User: The target is the lipoic acid-binding regulatory protein from Electrothrix, or possibly one domain of it: MNEKISPKSLKGCKPEIHYPCVWQYKIIGMKRQTVQAALSEKLGDAPYSLSESRTSKQGKYISLNLELTVHNEEQRLYLYSALTADPSIKLVL

My starting binder is an antibody Fv: VH: EVQLVESGGDLVKPGGSLKLSCAASGFTFSSYHMSWVRQTPDKRLEWVATIRNIRGRTYYPDSVKGRFTISRDNAKNTLYLQMSSLKSEDSAMYYCARRKSGLNPELAYWGQGTLVTVSA VL: DIVMTQSPSSLTVTAGEKVTMSCTSSQSLLLPHTTLSALTWYQQKPGQPPKVLIYWHSTRHSGVPDRFTGSGSGTDFTLTISSVQAEDLAVYYCQNSGDKPMTFGGGTKLELK

Where do they meet?

Advisor: The heavy-chain loops reach target E41 and L43 in a helix, G44 and D45 in the adjoining loop, and Q75, Y78 and L79 in another helical stretch. The light chain covers that stretch from E74 to S81. Numbering is sequential along each chain, not an antibody scheme. All structures and binding changes here are computed, with nothing measured at the bench. Each variant is compared with the incumbent, the best design so far.

User: What happens with heavy-chain S101Y and light-chain T34I?

Advisor: Heavy-chain S101 has no stable contact, while light-chain T34 rests on target L77. The variant underperforms in silico. It cannot be placed reliably on the target, so the cause is unclear.

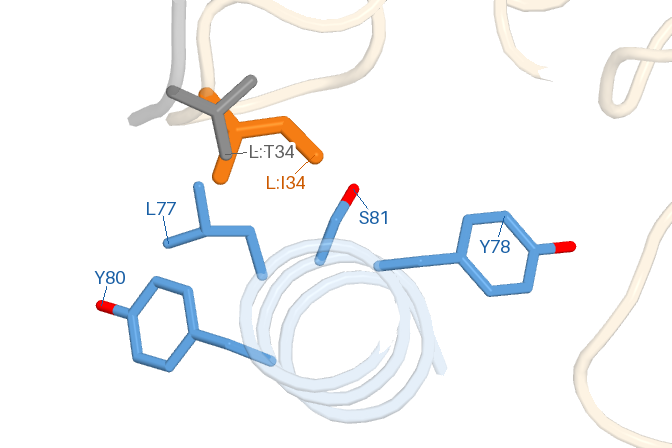
Light-chain T34I near target L77, Y78, Y80 and S81, with the old side chain gray, the new one orange and target residues blue. These views use one predicted model apiece and draw its polar contacts as dashes; some don't hold up in repeat predictions, and the text doesn't count them.

User: And heavy-chain S31T/N104F?

Advisor: Heavy-chain S31 lies against target G44 and D45, and N104 hydrogen-bonds to target Q75. Computed binding goes down. The pose is uncertain, though phenylalanine's side chain could not supply that hydrogen bond.

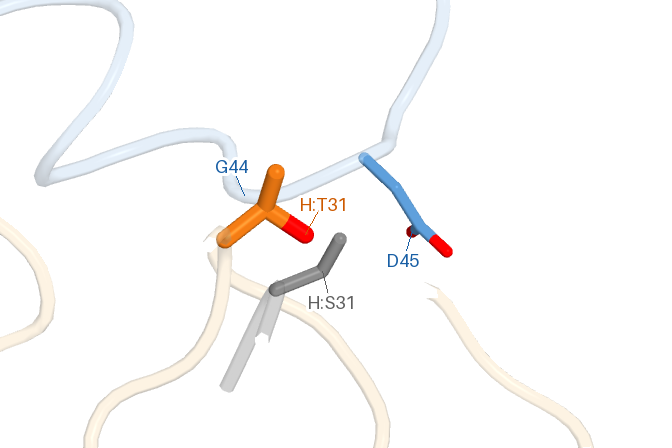
Heavy-chain S31T beside target G44 and D45.

User: What about heavy-chain L103R with light-chain T34V?

Advisor: Heavy-chain L103 nestles among target L43, Q75 and L79, and light-chain T34 meets target L77. The pair is predicted to destabilize the complex severely. No dependable pose emerges, but a charge would plausibly be costly between those target leucines.

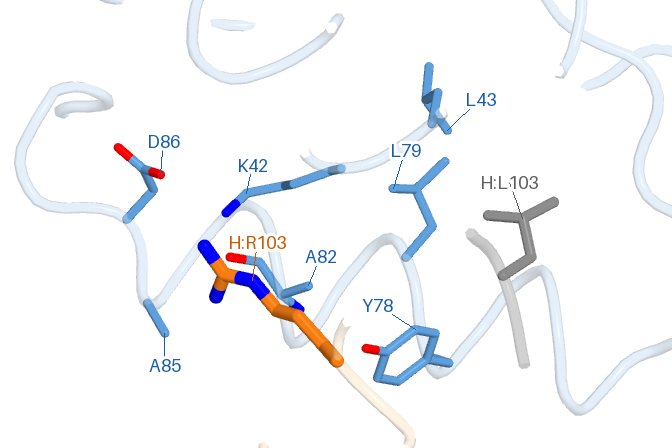
Heavy-chain L103R laid onto the earlier design's pose, near target L43, Y78 and L79.

User: Suppose I combine heavy-chain N104L with light-chain L31T/T59Y.

Advisor: Heavy-chain N104 and light-chain T59 hydrogen-bond to target Q75 and E74 respectively, and light-chain L31 leans on target Y78 and S81. Computed binding drops sharply. With three contacts altered and no trustworthy pose, no single replacement can be blamed.

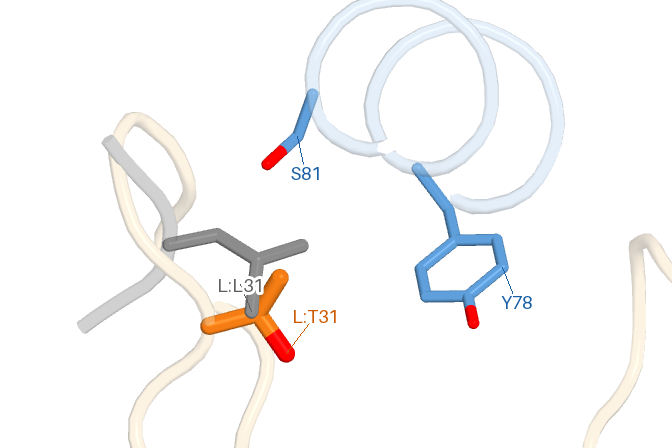
Light-chain L31T beside target Y78 and S81.

User: How do heavy-chain L103F and light-chain L31Y fare?

Advisor: The heavy-chain leucine touches target L43, Q75 and L79, the light-chain one target Y78 and S81. This variant is predicted to diminish binding. The rings may fit poorly, but the placement is too uncertain to tell.

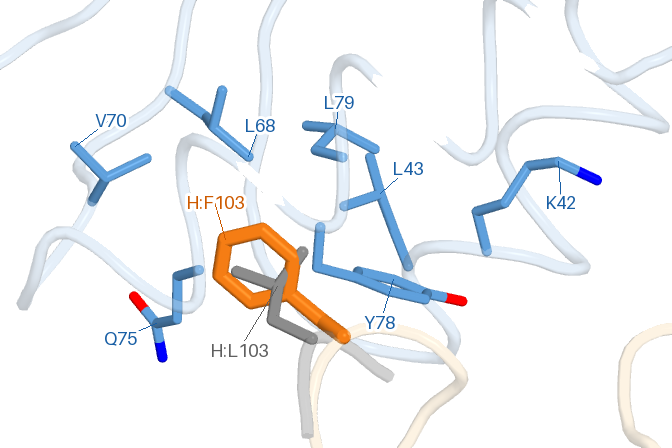
Heavy-chain L103F among target L43, Q75, Y78 and L79.

User: Take heavy-chain R99K/L103I with light-chain Y55G.

Advisor: Heavy-chain R99 grazes target E41, K42 and Y78, heavy-chain L103 occupies its leucine-lined patch, and light-chain framework Y55 brushes target N72. The combination underperforms in silico, without a reliable pose to explain why.

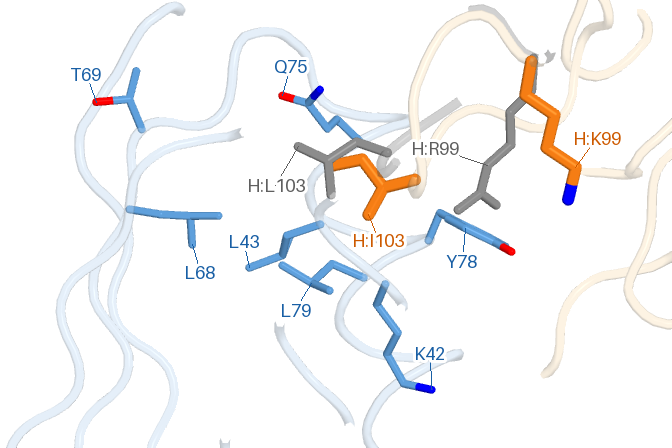
Heavy-chain R99K/L103I near target K42, L43, Q75, Y78 and L79.

User: What does heavy-chain R52Y/G102P do?

Advisor: Heavy-chain R52 forms a salt bridge with target E41, and G102 only skims target K42, L43 and Y78. Computed binding goes up substantially, making this the incumbent. Heavy-chain Y52 still lies against target E41, while heavy-chain R55 takes up a salt bridge to it and touches target A38. Heavy-chain P102 now presses on target L43. Proline may also stiffen the loop, but the two replacements' contributions cannot be separated.

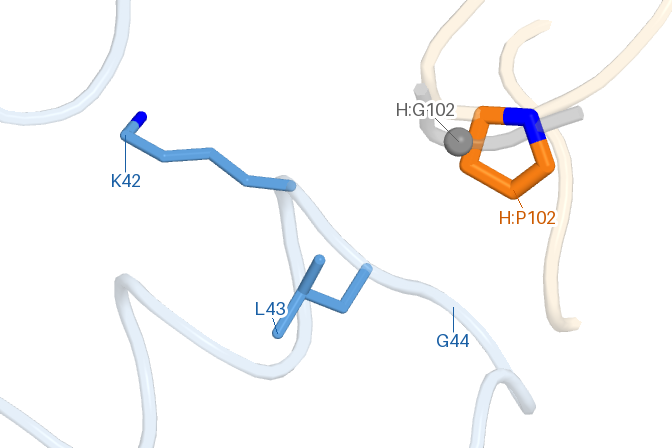
Heavy-chain G102P beside target K42, L43 and G44.

User: From there, what about light-chain S37N/T59K?

Advisor: Light-chain S37 makes no lasting contact, and T59 hydrogen-bonds to target E74. The variant is predicted to boost binding, and both replacements carry forward. Light-chain K59 forms a salt bridge with target E74, the likelier cause since light-chain N37 stays off the target. Heavy-chain R57 also gains contact with target E41, and light-chain L36 with target Y78.

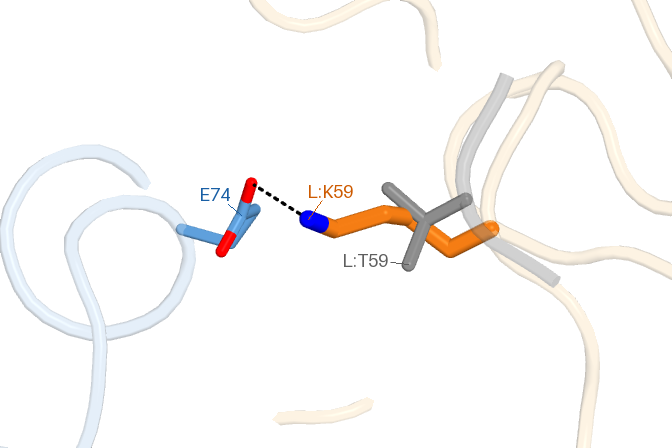
Light-chain T59K beside target E74.

User: How about heavy-chain L103S/N104T?

Advisor: Heavy-chain L103 now contacts target L43, Q75, Y78 and L79, while N104 only brushes target Q75. The variant underperforms badly in silico. Both new side chains make only glancing contact, and serine is probably too small and polar to cover the hydrophobic patch.

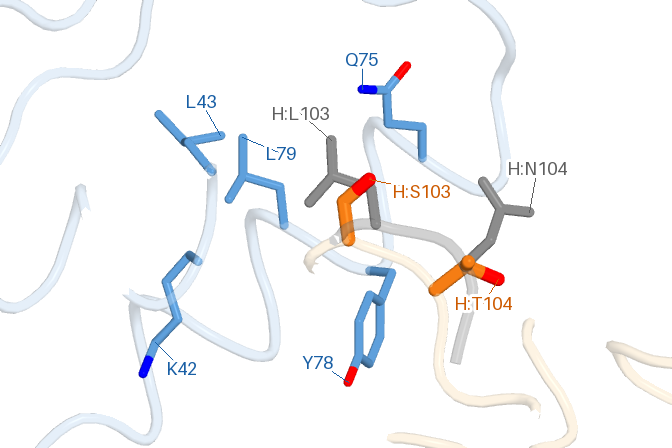
Heavy-chain L103S/N104T near target L43, Q75, Y78 and L79.

User: And heavy-chain Y32F/R99I with light-chain P32A?

Advisor: Heavy-chain Y32 skims target D45, heavy-chain R99 hydrogen-bonds to target Y78, and light-chain P32 grazes target S81. Computed binding falls steeply. Light-chain A32 still grazes, but both heavy-chain positions lose contact, and heavy-chain N53 loses its hydrogen bonds to the backbone of target S40 and E41. Those missing polar links may explain the drop.

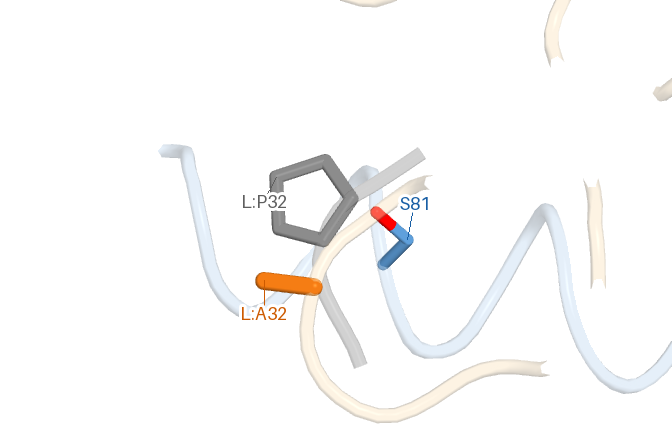
Light-chain P32A beside target S81.

User: What if heavy-chain R99I comes with Y52G?

Advisor: Heavy-chain Y52 rests on target E41, and R99 bonds to target Y78. Together the replacements are predicted to destabilize the complex greatly. Neither new residue holds a contact, and heavy-chain N53 and R55 lose some of theirs, suggesting that the tyrosine may support its loop.

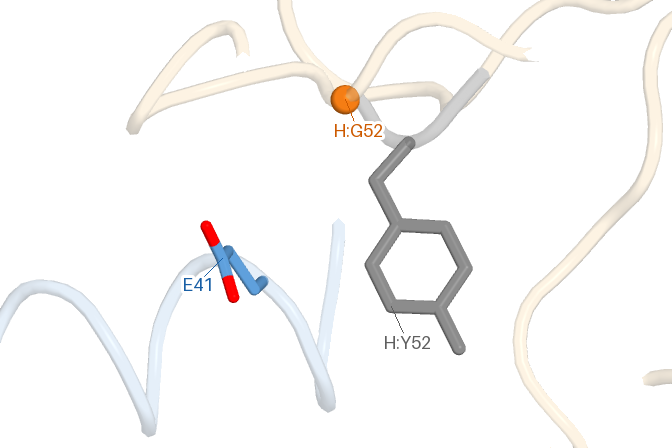
Heavy-chain Y52G beside target E41.

User: Consider heavy-chain S31Q with light-chain L31I.

Advisor: The serine touches target G44 and D45, the leucine target Y78. Computed binding goes down markedly. Heavy-chain Q31 keeps both contacts, but light-chain I31 loses hold of target Y78, perhaps because it branches nearer the backbone. Heavy-chain N53's two backbone hydrogen bonds also vanish.

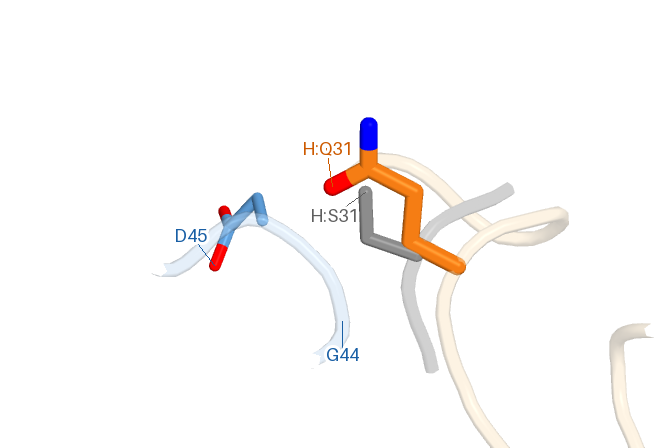
Heavy-chain S31Q beside target G44 and D45.

User: What comes of heavy-chain I54Y and light-chain T34I/T35I?

Advisor: Heavy-chain I54 covers target A37, S40 and E41. Light-chain T34 sits on target L77, which light-chain T35 just reaches. The trio is predicted to diminish binding strongly. Heavy-chain Y54 keeps its partners, light-chain I34 adds target Y80 and S81, and light-chain I35 loses contact. However, heavy-chain R55 leaves target A37 and A38, and heavy-chain N53 loses a hydrogen bond, so the ring may disturb its neighbors.

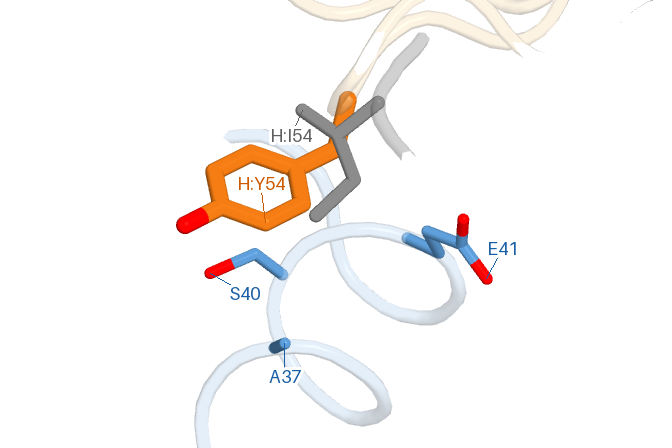
Heavy-chain I54Y against target A37, S40 and E41.

User: And heavy-chain R55Y with light-chain T34A?

Advisor: Heavy-chain R55 forms salt bridges with target E41 and D86, hydrogen-bonds to target S88 and lies over target A37 and A38, though near the positive target K42. Light-chain T34 touches target L77. In silico, the variant underperforms by a wide margin. Heavy-chain Y55 touches only target A37 and E41, and light-chain A34 makes only faint contact. Losing the charge between two acids probably matters.

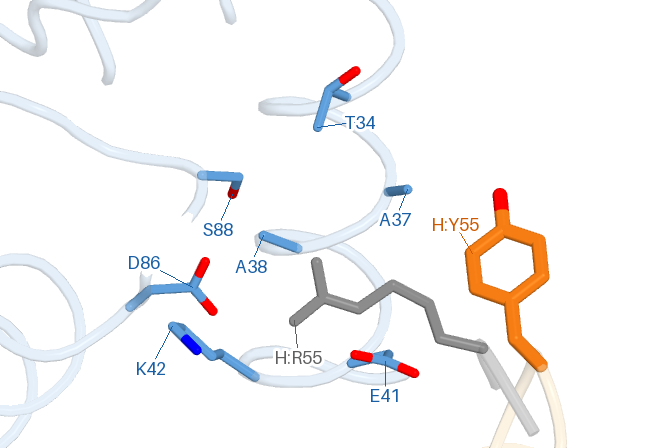
Heavy-chain R55Y near target A37, A38, E41, D86 and S88.

User: What about heavy-chain L103Y and light-chain K59Y?

Advisor: The leucine contacts target L43, Q75, Y78 and L79, and the lysine pairs with target E74. Computed binding declines sharply. Heavy-chain Y103 loses target Y78 and L79, while light-chain Y59 trades the salt bridge for a hydrogen bond. Either could be responsible.

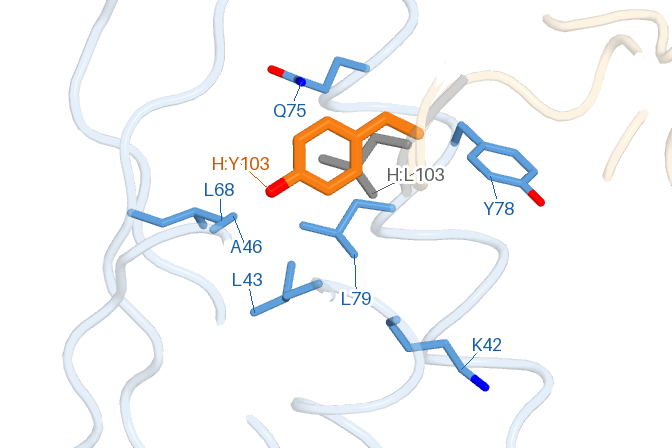
Heavy-chain L103Y among target L43, Q75, Y78 and L79.

User: How does heavy-chain N104H do with light-chain P32R/P101S?

Advisor: Heavy-chain N104 brushes target Q75, light-chain P32 grazes target S81, and light-chain P101 has no stable contact. The set is predicted to stabilize the complex and becomes the incumbent. Heavy-chain H104 lies against target Q75 and hydrogen-bonds to it, light-chain R32 makes a backbone hydrogen bond with target S81, and light-chain S101 stays clear. Firming up two marginal contacts plausibly helps, though no replacement is isolated.

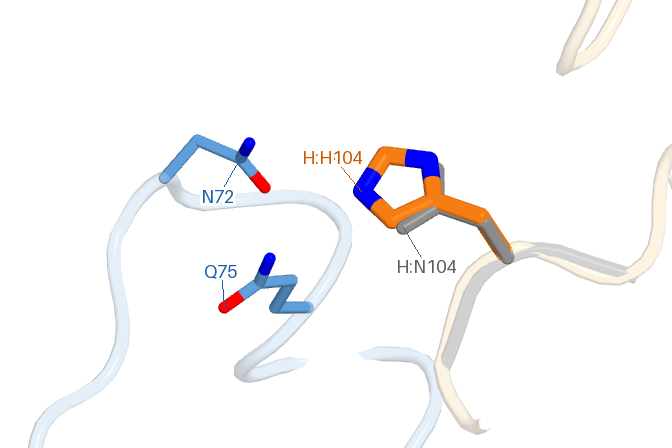
Heavy-chain N104H near target N72 and Q75.

User: What happens with heavy-chain I54S/R55F/P105A?

Advisor: Heavy-chain I54 covers target A37, S40 and E41, heavy-chain R55 bridges target E41 and D86, and heavy-chain P105 rests on target Y78. A large fall in computed binding follows. The serine and alanine lose contact, and phenylalanine touches target A37 and E41 without salt bridges. Both packing and charge pairing probably suffer.

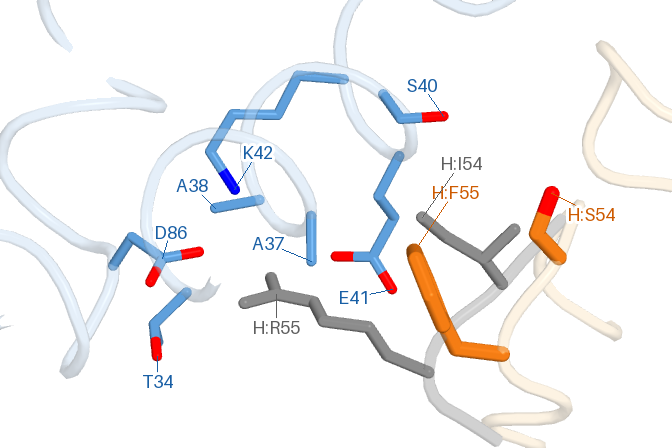
Heavy-chain I54S/R55F near target A37, S40, E41 and D86.

User: And heavy-chain N53A/R55Y?

Advisor: Heavy-chain N53 hydrogen-bonds to the backbone of target S40 and E41, while R55 pairs with target E41 and D86. This variant is predicted to diminish binding greatly. The alanine scarcely reaches target E41, and heavy-chain P105 leaves target Y78. New hydrogen bonds, from heavy-chain Y55 and H33 to the backbone of target T34 and E41 respectively, apparently cannot compensate.

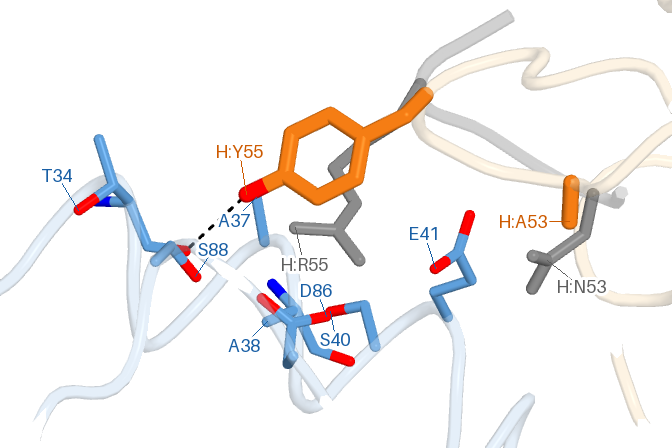
Heavy-chain N53A/R55Y near target T34, A37, S40, E41 and D86.

User: Which design comes out best?

Advisor: The one carrying heavy-chain R52Y/G102P/N104H and light-chain P32R/S37N/T59K/P101S. It far outperforms the start in silico, with a confidently modelled interface: VH: EVQLVESGGDLVKPGGSLKLSCAASGFTFSSYHMSWVRQTPDKRLEWVATIYNIRGRTYYPDSVKGRFTISRDNAKNTLYLQMSSLKSEDSAMYYCARRKSPLHPELAYWGQGTLVTVSA VL: DIVMTQSPSSLTVTAGEKVTMSCTSSQSLLLRHTTLNALTWYQQKPGQPPKVLIYWHSKRHSGVPDRFTGSGSGTDFTLTISSVQAEDLAVYYCQNSGDKSMTFGGGTKLELK

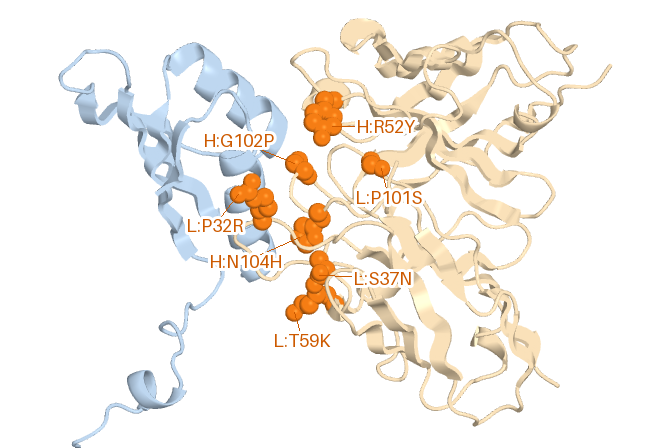
The whole final complex, with the target pale blue, the binder pale orange and side chains that differ from the start as orange spheres.

User: What does this target want from a binder?

Advisor: The predictions favor positive side chains facing its acids: heavy-chain R55 at target E41 and D86, and light-chain K59 at target E74. Around target E41, they also favor heavy-chain Y52 and I54 for packing and N53 for backbone hydrogen bonds.

The patch around target L43, Y78 and L79 suits compact nonpolar residues: heavy-chain P102, L103 and P105, with light-chain L31 alongside. Hydrogen bonds border it, from heavy-chain R99 to target Y78, heavy-chain H104 to target Q75, and light-chain R32 to target S81.

The predictions argue against aromatics at heavy-chain 55 or light-chain 59, and against replacing heavy-chain L103 or R99, or light-chain L31 or T34. Every variant changes several residues, so these preferences remain inferences.